# Nanobody design against a Bacillales antibiotic biosynthesis monooxygenase

The nanobody covers a surface of this Bacillales antibiotic biosynthesis monooxygenase where β-strands, helices and a loop meet, with aliphatic and aromatic side chains lying among polar and charged ones. All structures and binding effects here are computational predictions, not experimental measurements.

Target sequence: MHIIHAHIHVKEEKRDAFLEEVKPLITGSQAEEGNITYRLYEDTEAPNQFVMLEEWVDQKAIDIHNETEHFKNFGKKAKDYFKQAPEVKVFAVTEQ

Starting nanobody: QVQLQESGGGLVQAGGSLRLSCATSTHLSYLESVAWFRQAPGKEREFVAVLYTYFNITDYANSVKNRFTISRDNAKNTVYLQMNSLKPEDTAVYYCAARRVRGRFDDDSGKINWGQGTQVTVSS

Folding the sequences together gives this model.
Amino acid sequence: MHIIHAHIHVKEEKRDAFLEEVKPLITGSQAEEGNITYRLYEDTEAPNQFVMLEEWVDQKAIDIHNETEHFKNFGKKAKDYFKQAPEVKVFAVTEQ
Amino acid sequence: QVQLQESGGGLVQAGGSLRLSCATSTHLSYLESVAWFRQAPGKEREFVAVLYTYFNITDYANSVKNRFTISRDNAKNTVYLQMNSLKPEDTAVYYCAARRVRGRFDDDSGKINWGQGTQVTVSS
């Protein structure tokens, strides 16, 4: 199993657009066979600071996800929403 | 450690095209970013292009914007720099650099690794 934490910092003036445009990404990602979890959380003490919490069965599932239209479509707009490139943490784990 | 190997450099006439390759020793999803830099004789190393692997966010130096394109091939663990409409001022040694994704308890997380470079020479 692979876990991804992507820390996303959204421009204040782009918040509403980001939250609308990320919905197809979330829904599409949750529908992928290899997806275990795909959810967006916001820091309750730091508005517009989010984490995408992702859990995937294996690396191949992540590679398939990166080639999907919902991932690519959001990616075309991502630079316009973000203050900076996402900071990403990846863990390869065995669930106990 | 991530090992990087550039290839595809050479001699080309102005207006021509060239594609550089940066082969990595690890799967690209374990890299936060892959970037190209260049260094002309007597100059400091300068940024050319970067690809952030999450969402494939790309950015370019103004001097190469709309002429150069960074891309990736996950199956080959390779990042490419397509260079079109080349000019004599693009003459340099081109280096790829990669930053590892951050992970808990990984002392090498966020470390930058550099390739050895490949020479690009653009003649008029």

Numbering runs sequentially along each chain, without an antibody scheme, and residues belong to the binder unless marked as the target's. Each trial modifies the incumbent, the best design so far, and is compared with it.

1. V101P+R102P alters CDR3, where V101 rests on target V90 and the R102 backbone hydrogen-bonds to the backbone of target V88 and V90. Predicted binding is weaker. No reliable pose emerges, but proline lacks an amide hydrogen and may disrupt this strand-like pairing.

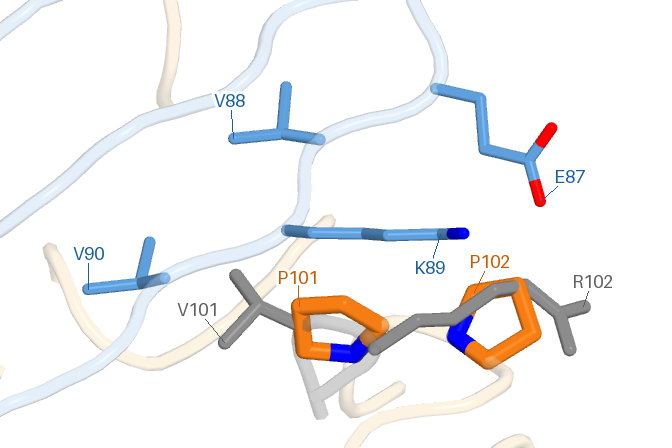
V101P+R102P is laid onto the earlier design's pose, with old side chains gray, new ones orange and target E87, V88, K89 and V90 blue. Throughout, dashed lines are the polar contacts of just the one model drawn; the description keeps to bonds found in a majority of the models.

2. F55G+R104E replaces F55 in CDR2, nestled among target L25, F71, F74, G75, A78 and F82, and R104, which lies against target F91. Predicted affinity decreases sharply. The binder cannot be placed with confidence; emptying a hydrophobic pocket is a likely cause, though the charge reversal is not tested separately.

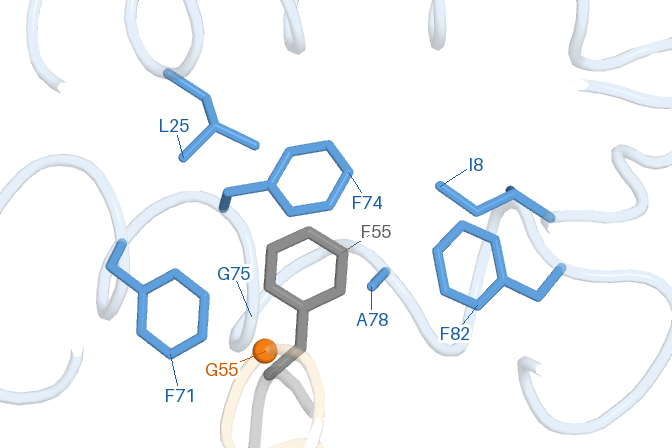
F55G is shown with target L25, F71, F74 and F82.

3. Y54F+I57M changes two CDR2 residues: Y54 contacts target A6, P86 and V88 and hydrogen-bonds to target E54, while I57 touches target A78, F82 and P86. The variant is predicted to bind more weakly. Its pose is uncertain, but losing the tyrosine hydroxyl plausibly deprives the target's glutamate of a partner.

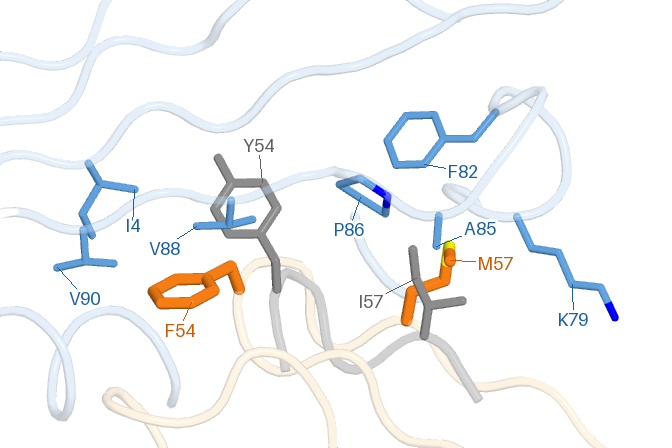
Y54F+I57M is shown with target F82, P86 and V88.

4. Y54I+F55Y changes both the partner of target E54 and the ring in the hydrophobic pocket. Predicted affinity is much lower. No dependable structure results; isoleucine cannot supply the hydrogen bond, and a hydroxyl may suit the pocket poorly.

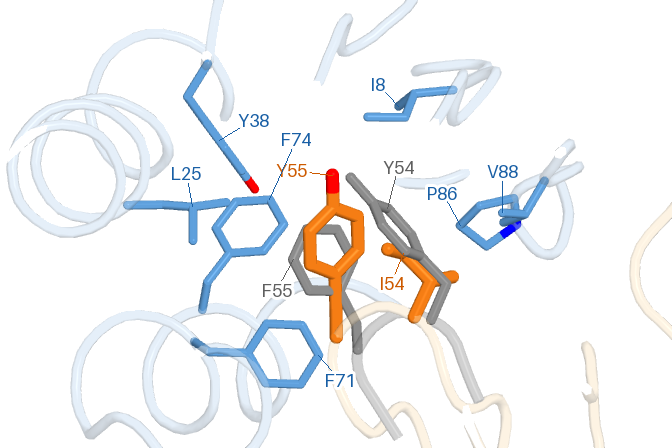
Y54I+F55Y is shown with target L25, F71, F74 and V88.

5. Y30V+N56G replaces Y30 in CDR1, which hydrogen-bonds to target H2 and leans on target V90, and N56, which grazes target F71. The pair is predicted to be neutral and is not kept. V30 meets target Q59 instead, and H27 loses its hydrogen bond to target D63. The contacts do not explain why these losses cost so little.

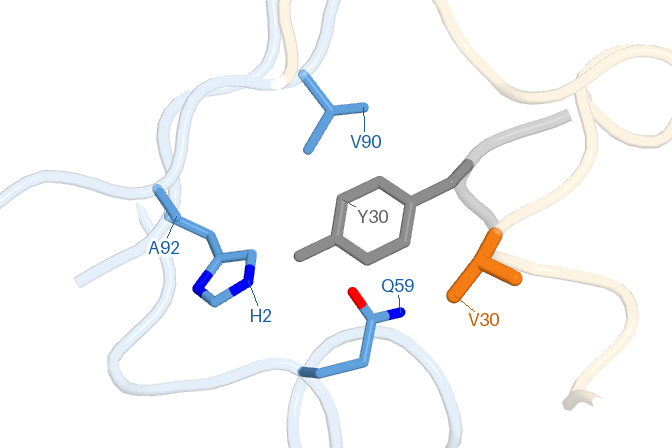
Y30V is shown with target H2, Q59 and V90.

6. Y52W+T53D acts on CDR2, where Y52 sits against target A85 and T53 brushes target F71. Predicted affinity decreases. Without a trustworthy pose, the bulkier ring and a charge near hydrophobic surface both remain possible causes.

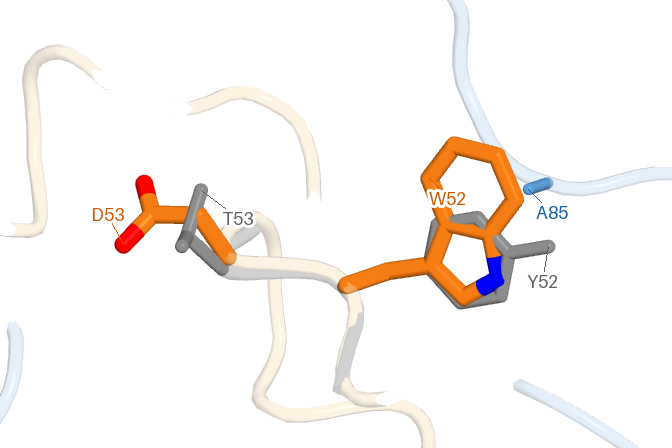
Y52W+T53D is shown with target A85.

7. Y52I+Y54M removes the rings that contact target A85 and target E54, respectively. Predicted binding is far weaker. The new contacts are unresolved, but the result suggests that hydrophobicity alone cannot replace these tyrosines.

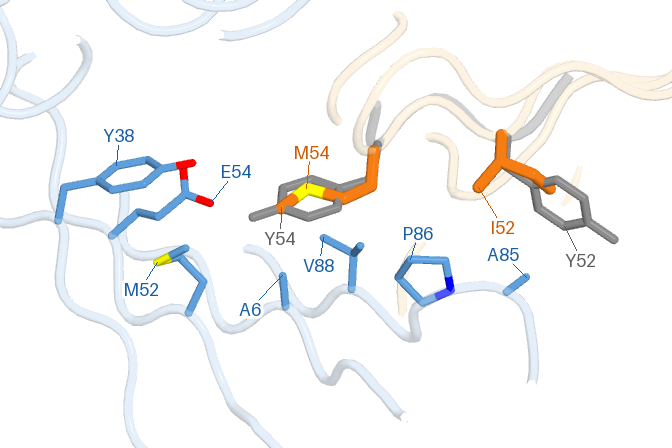
Y52I+Y54M is shown with target A6, E54 and A85.

8. Y30N+Y54H replaces the tyrosines that hydrogen-bond to target H2 and E54. The combination is predicted to be deleterious. N30 only skims target Q59. H54 keeps the bond to target E54 but loses target P86, while F55 shifts from target F71, G75 and A78 toward target A6, I8 and P86. The shorter ring may preserve its bond at the cost of reseating CDR2.

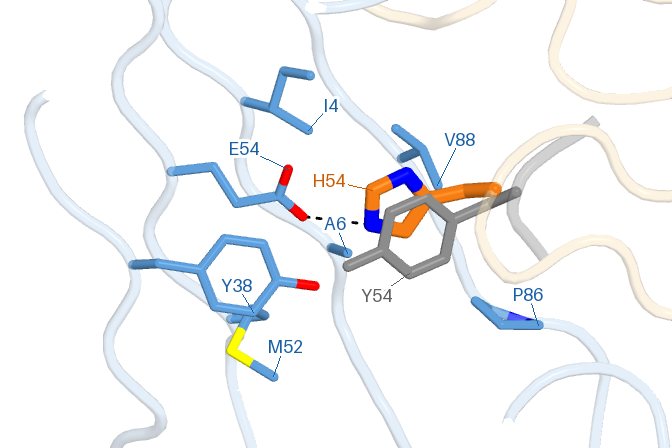
Y54H is shown with target A6, E54, P86 and V88.

9. S29N+E32R alters CDR1, where S29 hydrogen-bonds to target Q59 and E32 lightly touches target P86, E87 and V88. Predicted affinity is about the same, so the incumbent stays. N29 hydrogen-bonds to target D63 and N66, R32 forms a salt bridge with target E87, and I57 gains target K79. Lost packing, of F55 against target G75 and I57 against target P86, may offset these gains.

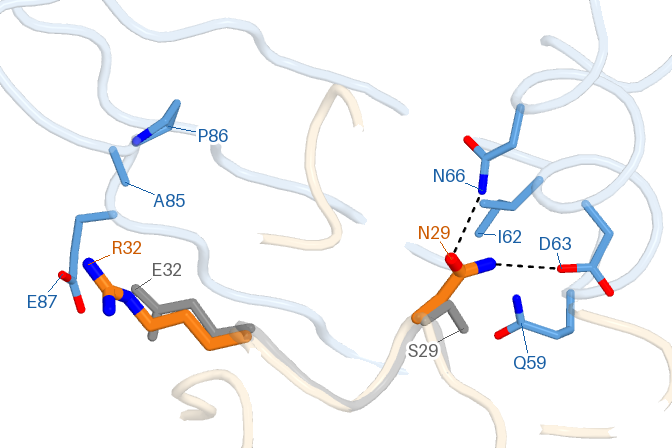
S29N+E32R is shown with target Q59, D63, N66 and E87.

10. S29A+Y54D removes the hydroxyl-bearing partners of target Q59 and E54. The variant is predicted to bind much more weakly. No clear pose is found; aspartate probably both underfills the tyrosine's space and repels target E54.

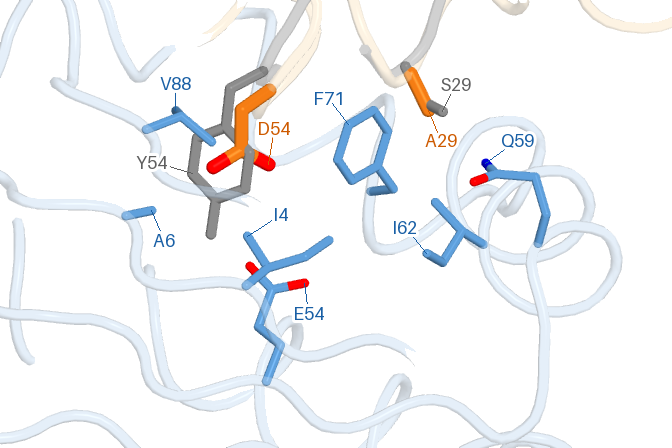
S29A+Y54D is shown with target A6, E54 and Q59.

11. Y54R+I57L exchanges the tyrosine beside target E54 and the isoleucine on target A78, F82 and P86. Predicted affinity is lower. The geometry is uncertain, but a complementary charge may be a poor substitute for a fitted ring, and leucine could contribute too.

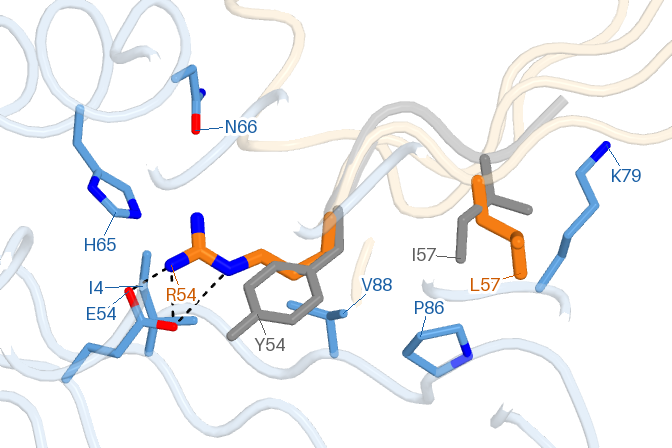
Y54R+I57L is shown with target E54, K79 and P86.

12. E32V+Y54F replaces the glutamate bordering target P86 to V88 and again deletes the hydroxyl facing target E54. Predicted binding is much weaker. There is no reliable model, though a second loss involving Y54F points to the hydroxyl, and the different companion substitution may account for the larger drop.

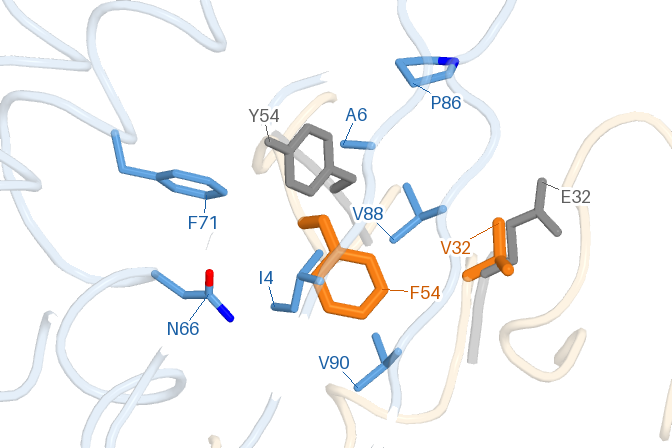
E32V+Y54F is shown with target A6, P86 and V88.

13. Y52T+G103P changes the ring on target A85 and a CDR3 glycine in glancing contact with target V90 and F91. Predicted affinity decreases. The binder's placement is unclear; threonine may cover the alanine poorly, or proline may distort the adjacent backbone pairing.

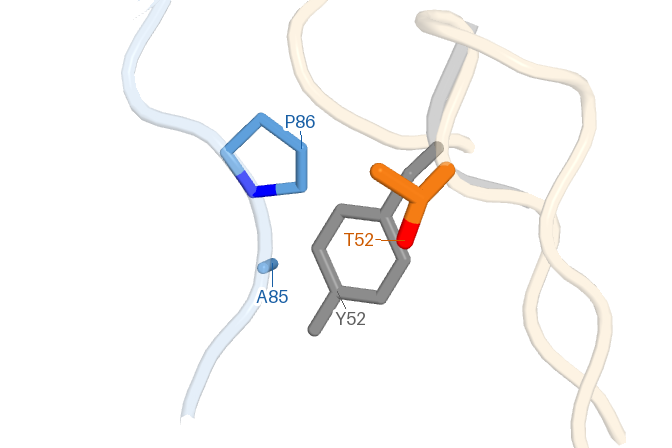
Y52T is shown with target A85 and P86.

14. Y54W+R102K replaces the partner of target E54 and the arginine whose backbone pairs with target V88 and V90. This is predicted to be strongly deleterious. No convincing pose appears. Since lysine retains the same backbone groups, an ill-fitting indole seems the likelier cause.

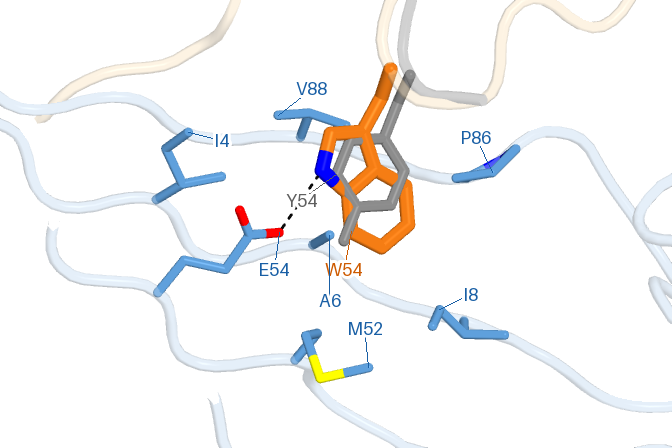
Y54W is shown with target A6, M52, E54 and V88.

15. S29L+N56S changes the serine bonded to target Q59 and the asparagine at the edge of target F71. Predicted binding is stronger, and the variant becomes the incumbent. L29 nestles against target I62 and V90, S56 makes no lasting contact, and I57 gains target K79. Leucine's added hydrophobic contact is the likely benefit, although neither substitution is tested alone.

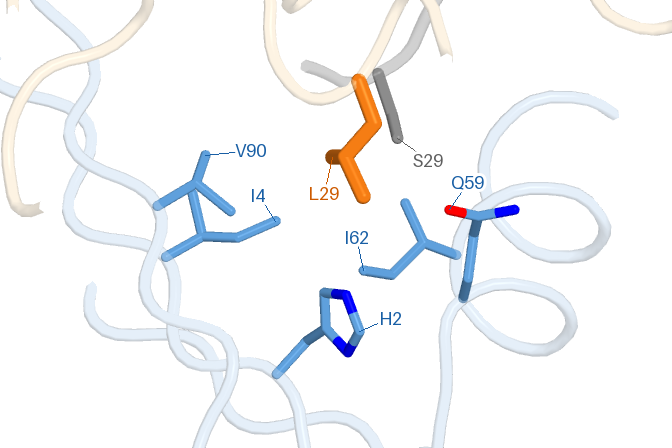
S29L is shown with target Q59, I62 and V90.

16. V101S+R102F alters two residues on target V88 and V90, which V101 now packs against and R102 engages through its backbone. The variant is predicted to bind more weakly. S101 merely grazes target V88, and F102 lies on target E87 without the backbone bonds, suggesting that CDR3 loses its hold on the strand.

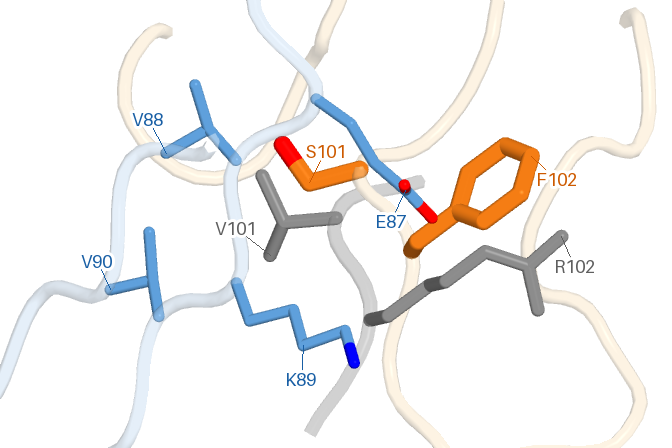
V101S+R102F is shown with target E87, V88 and V90.

17. R102G+G103T replaces the same backbone-paired arginine and the glycine skirting target V90 and F91. Predicted affinity is essentially unchanged, and the incumbent stays. G102 keeps the backbone bonds and T103 remains peripheral, so the pairing apparently does not need the arginine side chain.

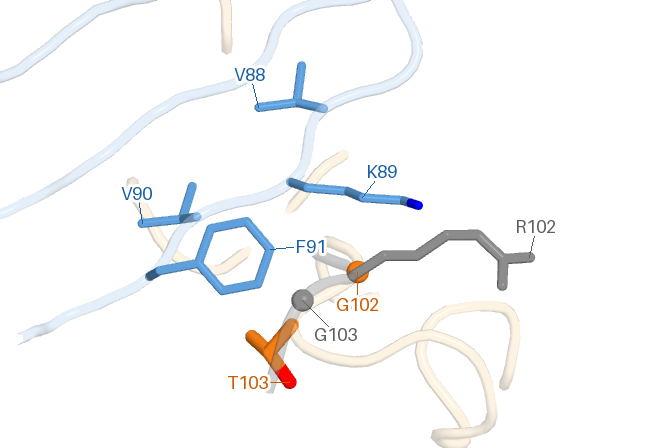
R102G+G103T is shown with target V88, V90 and F91.

18. E32Q+R104E changes E32, in slight contact with target P86 to V88, and R104, which has no stable contact in this incumbent. Predicted affinity increases, and both substitutions are carried forward. Q32 rests on target E87 and hydrogen-bonds to the backbone of target V88, while E104 just reaches target V90 and A92. The new bond and relief of repulsion near target E87 may explain the gain, though E104 could contribute.

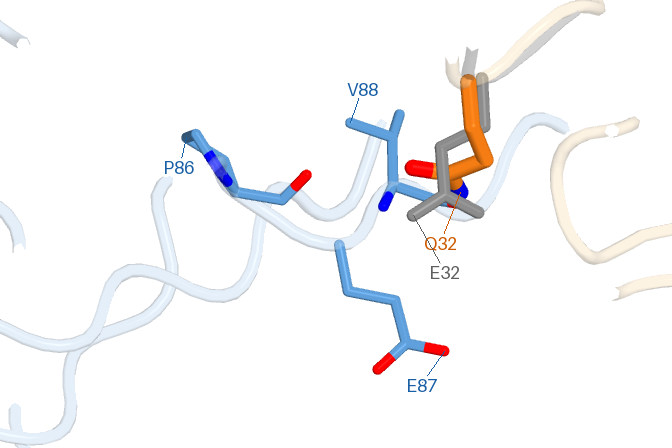
E32Q is shown with target P86, E87 and V88.

19. Y52H+S109P replaces the tyrosine on target A85 and a CDR3 serine with no persistent target contact. The variant is predicted to bind more tightly and becomes the incumbent. H52 still touches target A85, and P109 gains no partner. The contacts leave the gain unexplained, although proline might stiffen the loop.

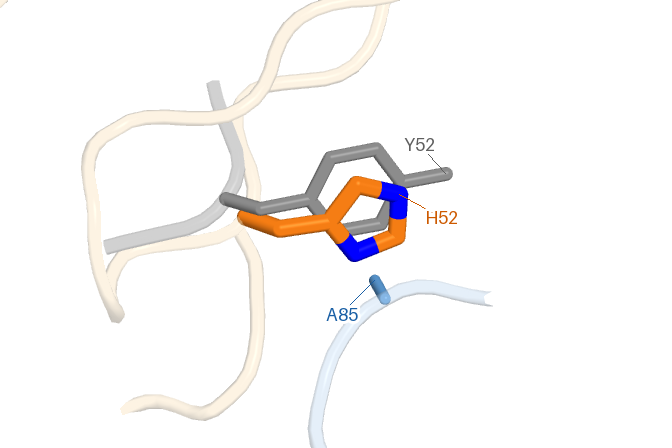
Y52H is shown with target A85.

The best design overall carries S29L+E32Q+Y52H+N56S+R104E+S109P. Its predicted binding is far stronger than the starting nanobody's, and its interface is modelled with confidence.

Final nanobody: QVQLQESGGGLVQAGGSLRLSCATSTHLLYLQSVAWFRQAPGKEREFVAVLHTYFSITDYANSVKNRFTISRDNAKNTVYLQMNSLKPEDTAVYYCAARRVRGEFDDDPGKINWGQGTQVTVSS

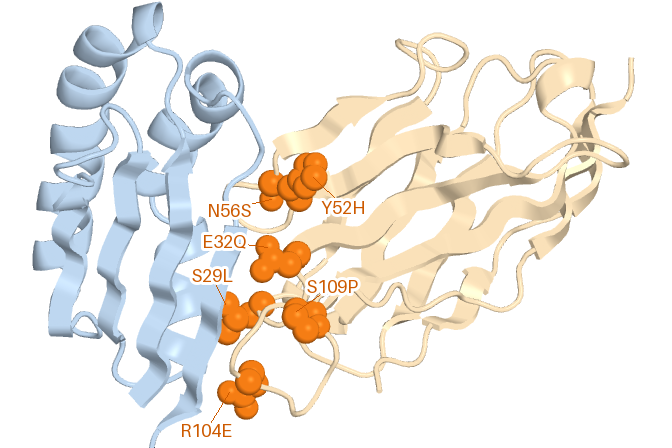
The final complex is shown with the target pale blue, the binder pale orange and side chains that differ from the start as orange spheres.

## What this target wants from a binder

The predictions favor an aromatic CDR2 core: tyrosine at 54, combining ring packing with a hydrogen bond to target E54, and phenylalanine at 55 in the pocket lined by target L25, F71, F74 and F82. Beside them, I57 adds hydrophobic contact, H52 covers target A85, and D59 forms a salt bridge with target K79.

In CDR1, the favored designs have leucine at 29 against target I62 and V90 and a neutral amide at 32 reaching the backbone of target V88. In CDR3, they keep valine at 101 and a backbone at 102 that can pair with the target strand, with R99 forming a salt bridge to target E87 in the final model.

The predictions argue against replacing Y54 or F55, placing proline at 101 to 103, or making 101 polar, and extra polar contacts do not by themselves ensure higher predicted affinity. Because every substitution is tried as part of a pair, these preferences for single positions remain inferences.